The binder covered a helical surface of a siphovirus Gp157 family protein from Commensalibacter. Aromatic and aliphatic side chains formed the middle of this surface, with lysines, a histidine and other polar residues around it.

Target sequence: MAMHDTDIDSFLKEKHNDLIKPIFNEYVQIMKREDMPDDHRLAESVYTLNRFVGAIKSFTELAKLKLTENMQKDGVLSYKTKDLTVSLVSPVPSCIISDPDIISRQHPELMSPPKPDKTEIAKRLRKGEEINGAYLNNGGPPILRITPVSKNTNPYAGENSHEQ

Starting design, a minibinder of 71 residues: MSTAKIMKLMETLMKMTLEEVEAAYERLLKTNIFEHDGFTLEITPDVSEEMAAAAKLFVKSMVEYKREQAS

A model of the two together, with the target as the first chain:
């Protein structure tokens, strides 16, 4: 339930038109292109579909923020619909460690055991040092990267993109 | 459900009439099943929330696109 129904309708329509509709229309145009090689169209499609999913996530986060703001403005902490309970809850306070050395001295039982420094070990292994108990793997399978080229002069974005 | 299924969904939607897409969207919302010309996509509970939302929004977006083309 939104206390400002007209405001919510405008918000949803505006964000849909700003975030979702343009990316969908882009994808329709990609699917209509007959002059693009199939592998280039596939790369464009993967890029645009990933953006579409990202836009849905962004829209959802903005909608959650808007709902929170409206509930706070109206002083509503909780309400129910047919299928949902909607509530604003106070977070549980977090532990903040301001001085780990004092904790180490006064409460050694609260300290975790030491573990290998993976970052420093990897640096030394890359430089050619042998460290018993550690090794570099072969990096795993290639990683696909697709990035936009600069500006509006990229008819086949990602043609030269590959693993990095 | 995979990105390949979404791409096949889009290819199917491009071939459908506005009336067919509208009917399919209504059924998808009620049943979580999209079906047309031998292609079937079902939103099962193991489908990621993001991919499920993308599938439903693709069908809705195609309704809106075809409505605009018909005006």
């Amino acid at each position: 339930m939104a206390m400002h129904d007209t405001d919510i309708d405008s918000f949803l329509k505006e964000k849909h038109n700003d975030l979702i509709k343009p990316i969908f229309n882009e994808y329709v145009q990609i699917m209509k292109r007959e002059d693009m090689p199939d592998d280039h169209r596939l790369a464009e499609s993967v890029y645009t579909l990933n953006r579409f999913v990202g836009a849905i996530k962004s829209f959802t986060e903005l909608a959650k923020l808007k709902l929170t703001e409206n509930m706070q403005k109206d002083g509503v902490l909780s309400y129910k619909t047919k299928d949902l309970t909607v509530s604003l809850v106070s977070p549980v306070p977090s532990c903040i460690i301001s001085d780990p050395d004092i904790i180490s001295r006064q409460h050694p039982e609260l300290m975790s055991p030491p573990k290998p420094d993976k970052t420093e070990i990897a640096k030394r292994l890359r430089k050619g040092e042998e460290i018993n108990g550690a090794y570099l793997n072969n990096g795993g399978p290639p990683i696909l990267r697709i990035t936009p080229v600069s500006k509006n002069t990229n008819p086949y974005a990602g043609e030269n993109s590959h693993e990095q | 459900m995979s990105t390949a299924k979404i791409m096949k969904l889009m290819e199917t939607l491009m071939k459908m009439t506005l009336e067919e897409v509208e009917a399919a969207y209504e059924r998808l919302l009620k049943t979580n099943i999209f079906e047309h010309d031998g292609f079937t996509l079902e939103i099962t509970p193991d489908v990621s929330e993001e991919m499920a939302a993308a599938a439903k929004l693709f069908v809705k977006s195609m309704v809106e696109y075809k409505r605009e083309q018909a005006s």

All structures and binding outcomes described here were computational predictions, and none was measured in an experiment.

The starting design met the target with its first and third helices. On helix 1, Ile6 and Met7 lay against the target's Leu49, Met10 against its Phe24, Tyr27, Val28 and Met31, and Met14 against its Val28 and Lys32. On helix 3, Phe58, Ser61 and Met62 gathered around the target's Phe24, while Leu57 covered its His16, Ile20, Phe52 and Ile56. The end of that helix supplied polar links, from binder Glu64, Tyr65 and Glu68 to target His16, Lys32 and Lys21, respectively. Each round made a substitution in the parent, meaning the best design up to that point, and was judged against it.

Round 1 introduced M7I in helix 1, and the variant ranked about level with the parent. Methionine had rested on the target's Leu42 and Leu49, whereas the shorter, branched isoleucine settled against its Ser45. One small patch of packing apparently stood in for another, and the parent kept Met7.

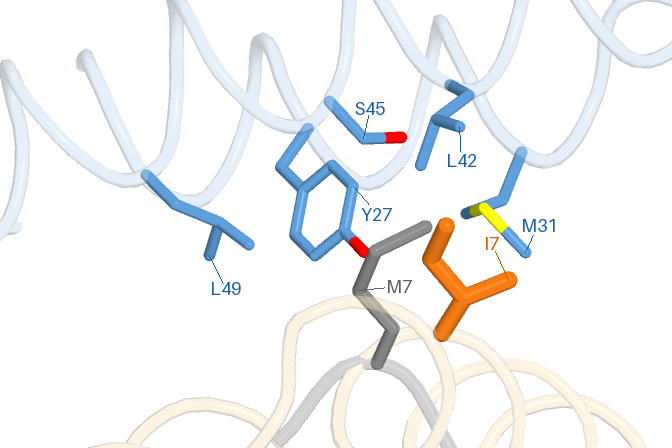
M7I, with the old side chain in gray, the new one in orange, and target residues including Leu42, Ser45 and Leu49 in blue. In every panel, a dashed line is a polar contact in that particular model; some don't hold up in repeat predictions, and the text doesn't count them.

In round 2, M10I was predicted to weaken binding greatly. Met10, one turn further along helix 1, had reached among the target's Phe24, Tyr27, Val28 and Met31. With isoleucine there, the binder could not be placed reliably on the target. Both side chains are hydrophobic, so shape was the likely difficulty: methionine is long and bends to fit its neighbors, while isoleucine branches next to the backbone.

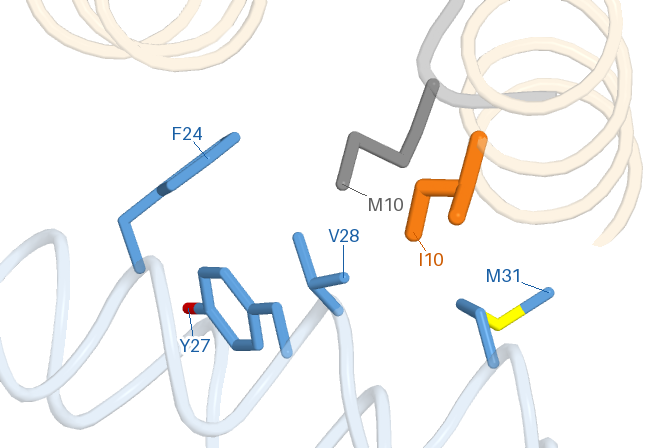
M10I beside the target's Phe24, Tyr27, Val28 and Met31.

Round 3 made A53L in helix 3, which ranked better. Alanine had only grazed the target's Ile56, and leucine extended that light contact to Thr60. Elsewhere, binder Leu57 lost its packing with target Ile20, and binder Glu64 lost its hydrogen bond to target His16. Extra nonpolar coverage at the edge of the site may have outweighed those losses, although such faint contacts explained the gain only in part. The A53L design became the parent.

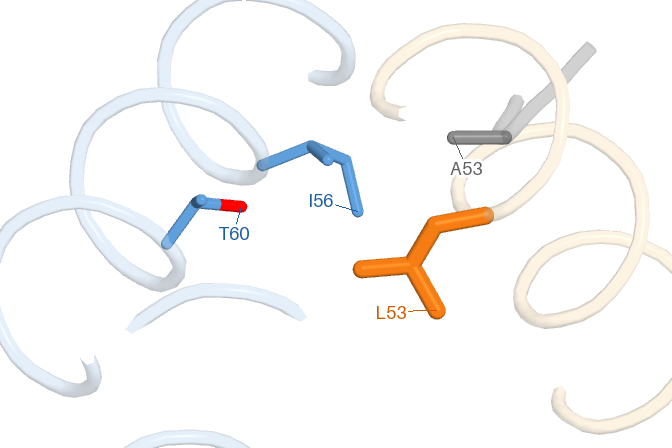
A53L with Ile56 and Thr60 of the target.

M7E, in round 4, was expected to reduce affinity. Where methionine had offered a nonpolar chain to the target's leucines, glutamate only brushed its Tyr27, Met31 and Arg41, and it formed no salt bridge with the arginine. Since isoleucine had been tolerated here, the position seemed to accept a change of hydrophobic shape more readily than a carboxylate, which is costly to remove from water. Met7 stayed.

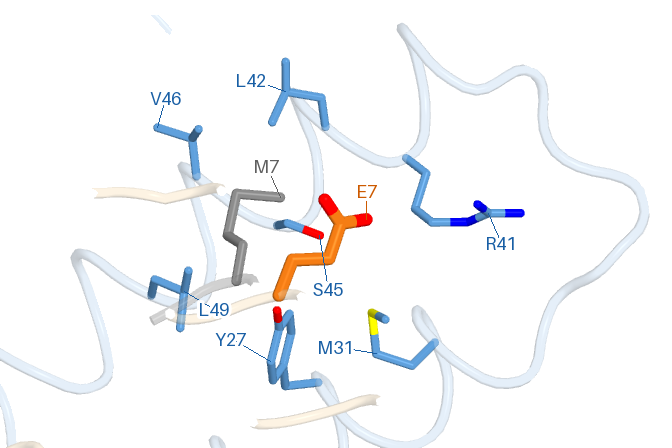
M7E among target residues including Tyr27, Met31, Arg41, Leu42 and Leu49.

Round 5 brought F58L, which was predicted to strengthen binding. From the middle of helix 3, phenylalanine had contacted the target's Phe24, Tyr27, Leu49 and Phe52. Leucine gave up Leu49 but kept the aromatic partners. New packing also appeared elsewhere, between binder Met7 and target Val46, binder Glu11 and target Met31, and binder Tyr65 and target Phe24. The smaller side chain may therefore have let both helices seat more closely. The substitution was carried forward, making A53L+F58L the parent.

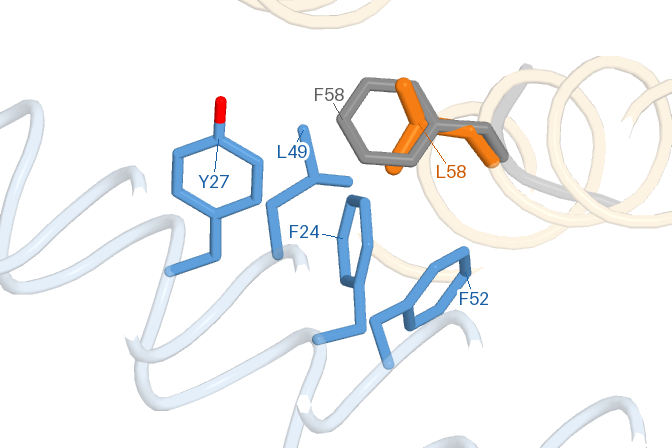
F58L and the target's Phe24, Tyr27, Leu49 and Phe52.

With E68Y in round 6, the design ranked far worse. Glu68, near the end of helix 3, had formed a salt bridge with the target's Lys21, and the tyrosine variant yielded no trustworthy bound structure. A neutral ring cannot supply the countercharge to a lysine, which plausibly accounted for the loss.

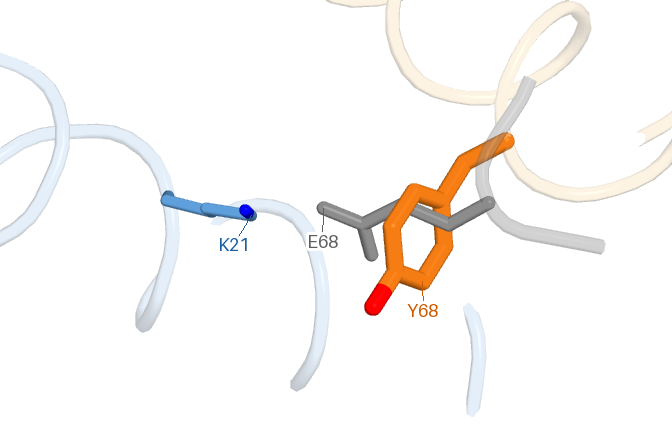
E68Y next to Lys21 of the target.

Round 7 tested M62G, and expected affinity fell sharply. The methionine on helix 3 had pressed against the target's Phe24, but with glycine the binding arrangement became uncertain. Glycine removes the packing side chain and also tends to destabilize a helix. Either effect could have contributed, and this variant did not separate them.

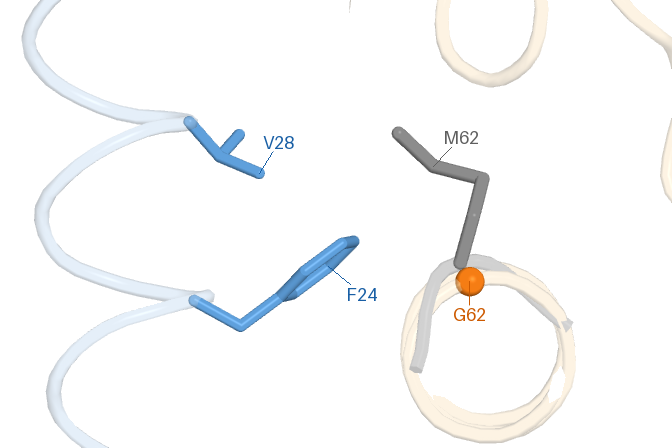
M62G with the target's Phe24 and Val28.

Y65L followed in round 8 and ranked well below the parent. Tyr65 on helix 3 had combined packing on the target's Phe24 and Val28 with a hydrogen bond to its Lys32. No dependable complex emerged for the leucine variant. Leucine preserves hydrophobic character but lacks the reach, flat ring and hydroxyl of tyrosine, so hydrophobicity alone appeared insufficient at this boundary between nonpolar and charged surface.

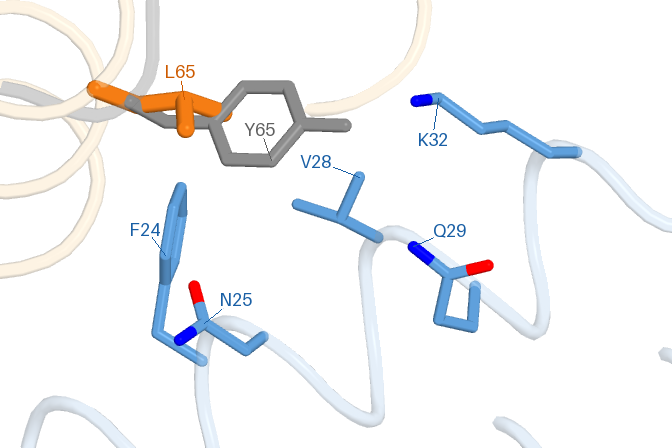
Y65L facing the target's Phe24, Asn25, Val28, Gln29 and Lys32.

In round 9, M51L left predicted binding essentially unchanged. Met51, early in helix 3, had only skimmed the target's Val53, and leucine made no consistent contact with the target, although binder Thr3 picked up packing against target Leu49. There was probably little to lose at so peripheral a position. The parent remained A53L+F58L.

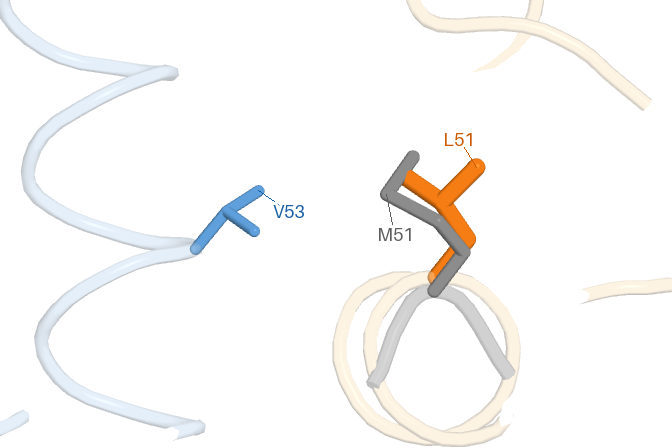
M51L near the target's Val53.

Round 10 placed E11W in helix 1, with a large predicted weakening of binding. Glutamate had lain against the target's Met31, whereas the tryptophan variant could not be positioned with any certainty. A large ring might seem a natural partner for methionine, but it may have been too bulky here, or the negative charge may have mattered in a way the contacts did not show.

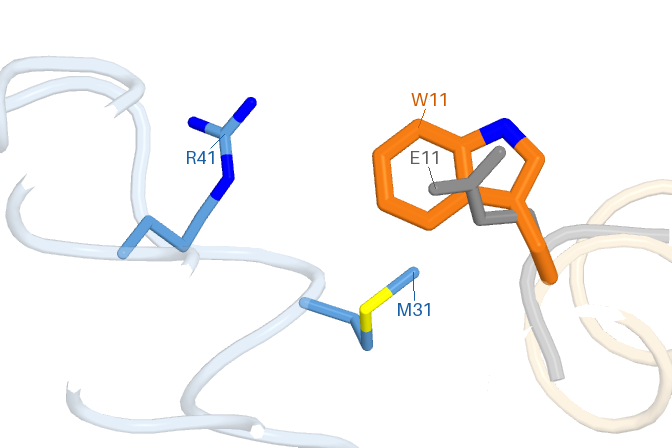
E11W with Met31 and Arg41 of the target.

The substitution in round 11, S61A, ranked far worse. Alanine sat against the target's Phe24 from helix 3 just as serine had, and the only contact lost was between binder Met7 and target Val46. These small changes did not explain so large a drop. The result suggested a role for the serine's polar hydroxyl, even though no hydrogen bond from it to the target had been seen.

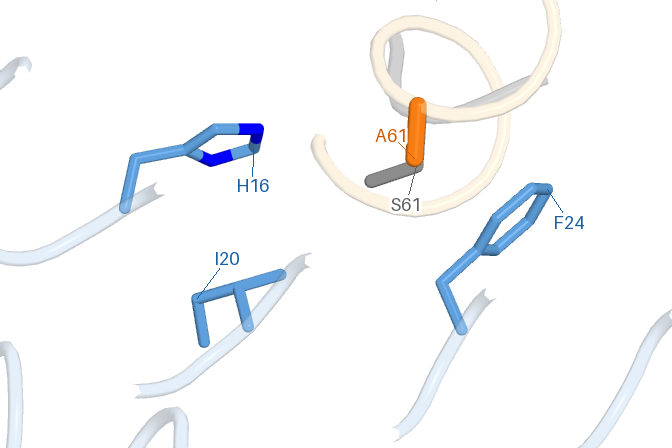
S61A alongside the target's His16, Ile20 and Phe24.

Round 12 tried Y65T, which was expected to reduce affinity substantially. The tyrosine's packing on target Phe24 and Val28 and its hydrogen bond to target Lys32 gave way to a poorly defined complex. Threonine has a hydroxyl, but holds it close to the backbone, probably too far from the lysine. Taken with Y65L, this implied that neither a hydrophobic chain nor a short hydroxyl-bearing one could stand in for the whole tyrosine.

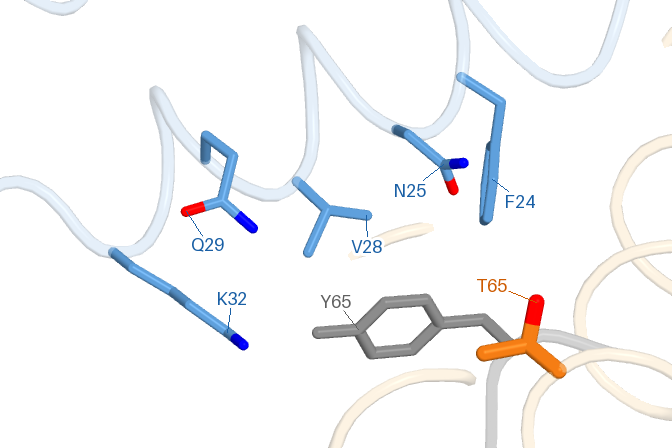
Y65T and target residues Phe24, Asn25, Val28, Gln29 and Lys32.

H36S, in round 13, made no appreciable difference to the ranking. The position lay on the binder's first strand, where neither histidine nor serine kept any contact with the target. Its distance from the interface was the likely reason for the neutral result, and the substitution was not adopted.

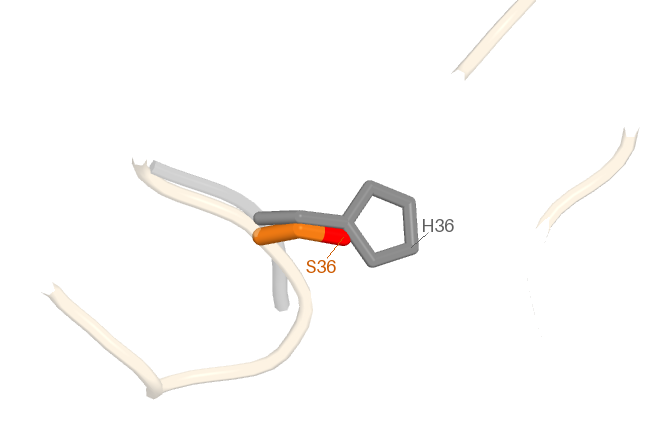
H36S on the binder, with no target residue near enough to be drawn.

Round 14 made M51W, and the design ranked about the same as the parent. Tryptophan packed against the target's Val53, which methionine had touched only lightly. Leucine had lost this contact without penalty, and tryptophan now enlarged it without benefit, so it seemed to contribute little to predicted binding. Met51 was retained.

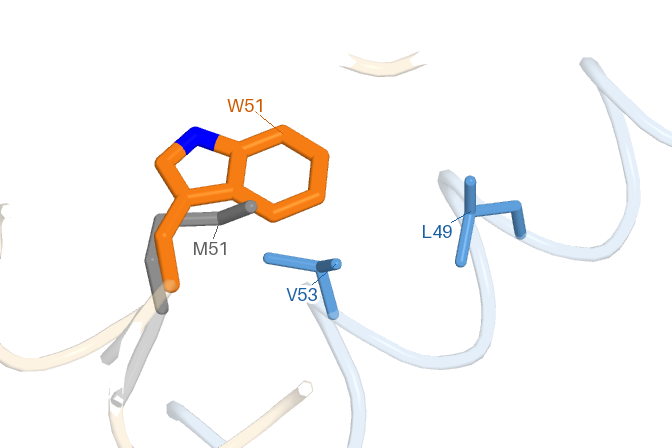
M51W beside the target's Leu49 and Val53.

In round 15, A54F was predicted to weaken binding severely. The alanine on helix 3 had been in glancing contact with the target's Phe52, Val53 and Ile56, and the phenylalanine variant had no convincing placement on the target. Although those neighbors were hydrophobic, the space between them and the binder probably fitted a methyl group and not a ring. Light contact did not necessarily mean that there was room to fill.

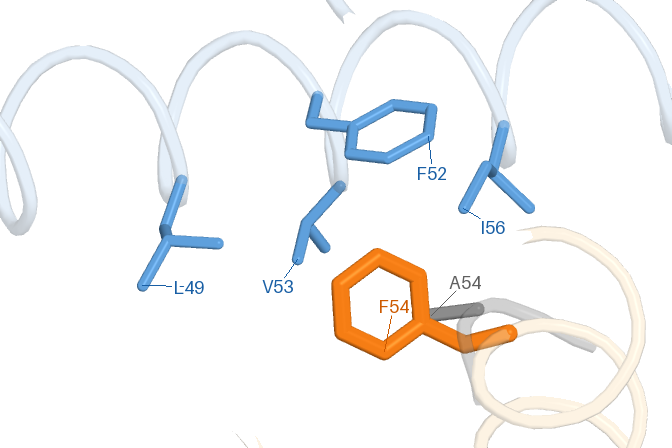
A54F among Leu49, Phe52, Val53 and Ile56 of the target.

Round 16 introduced E68R, which ranked much worse. Arginine put a positive charge where glutamate had paired with the target's Lys21, and the modelled complex was no longer reliable. Repulsion may have played a part, but neutral tyrosine had also fared badly, so loss of the salt bridge was the simplest reading of both results.

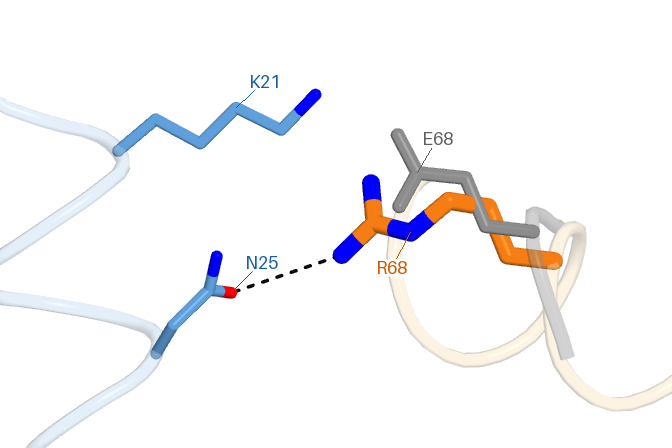
E68R with the target's Lys21 and Asn25.

For E11R in round 17, expected affinity was greatly reduced. Arginine still lay against the target's Met31, as glutamate had, but binder Met7 lost target Val46 and binder Leu58 lost target Tyr27. Keeping the local contact was thus not enough to preserve the packing nearby. Arginine and tryptophan are both larger than glutamate and both remove its negative charge, so size, charge or both could have been responsible.

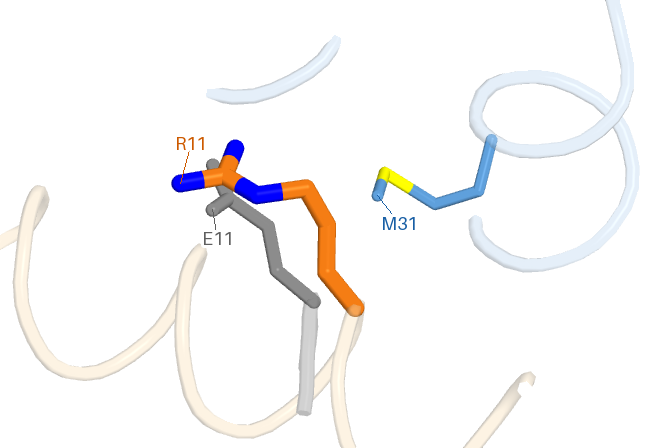
E11R next to Met31 of the target.

Round 18 tested S61N, which was predicted to strengthen binding. Asparagine kept the serine's contact with the target's Phe24 and added a hydrogen bond to its His16, the residue that binder Glu64 had released in round 3. The longer amide side chain apparently reached a partner that serine could not. This agreed with the preference for a polar group suggested by S61A, and the substitution was kept.

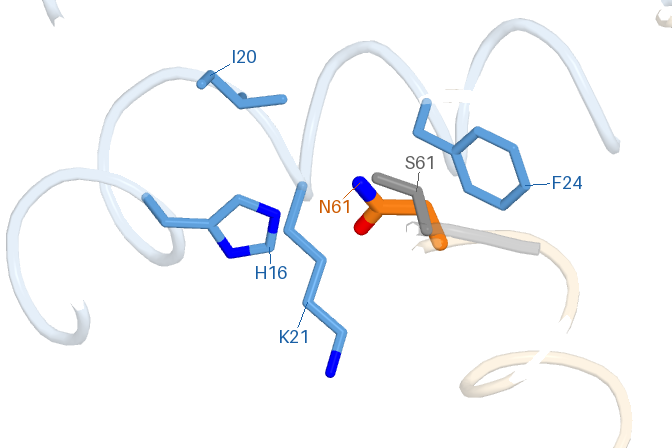
S61N with the target's His16, Ile20, Lys21 and Phe24.

The best design of the series was A53L+F58L+S61N. It ranked far better than the starting design, and its interface was predicted with confidence.

Final sequence: MSTAKIMKLMETLMKMTLEEVEAAYERLLKTNIFEHDGFTLEITPDVSEEMALAAKLLVKNMVEYKREQAS

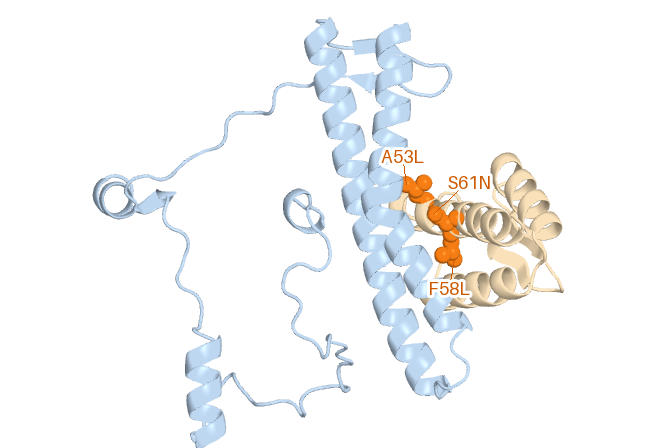
The whole final complex, with the target in pale blue, the binder in pale orange and the side chains of A53L+F58L+S61N as orange spheres.

Overall, the predictions favored close, well-fitted packing around the target's Phe24, Tyr27, Val28 and Phe52. On the binder, that meant a flexible methionine at position 10, leucine in preference to phenylalanine at 58, and methionine at 62. A hydrophobic residue at binder position 7 suited the patch around target Leu42 and Leu49, leucine at 53 covered target Ile56, and alanine at 54 appeared to leave room for the helices to meet. Around this core, the favored polar partners were binder Asn61 for target His16, binder Tyr65 for target Lys32, with its ring also joining the core, and binder Glu68 for target Lys21. Glutamate was also the best residue tried at binder position 11, while positions 36 and 51 were indifferent to the substitutions made there.

The changes to avoid in the binder, by the same predictions, were a negative charge at 7, branching near the backbone at 10, a bulky or positive residue at 11 and a large ring at 54. Predicted binding also suffered from removing the polar group at 61, the side chain at 62, the tyrosine at 65 or the acid at 68.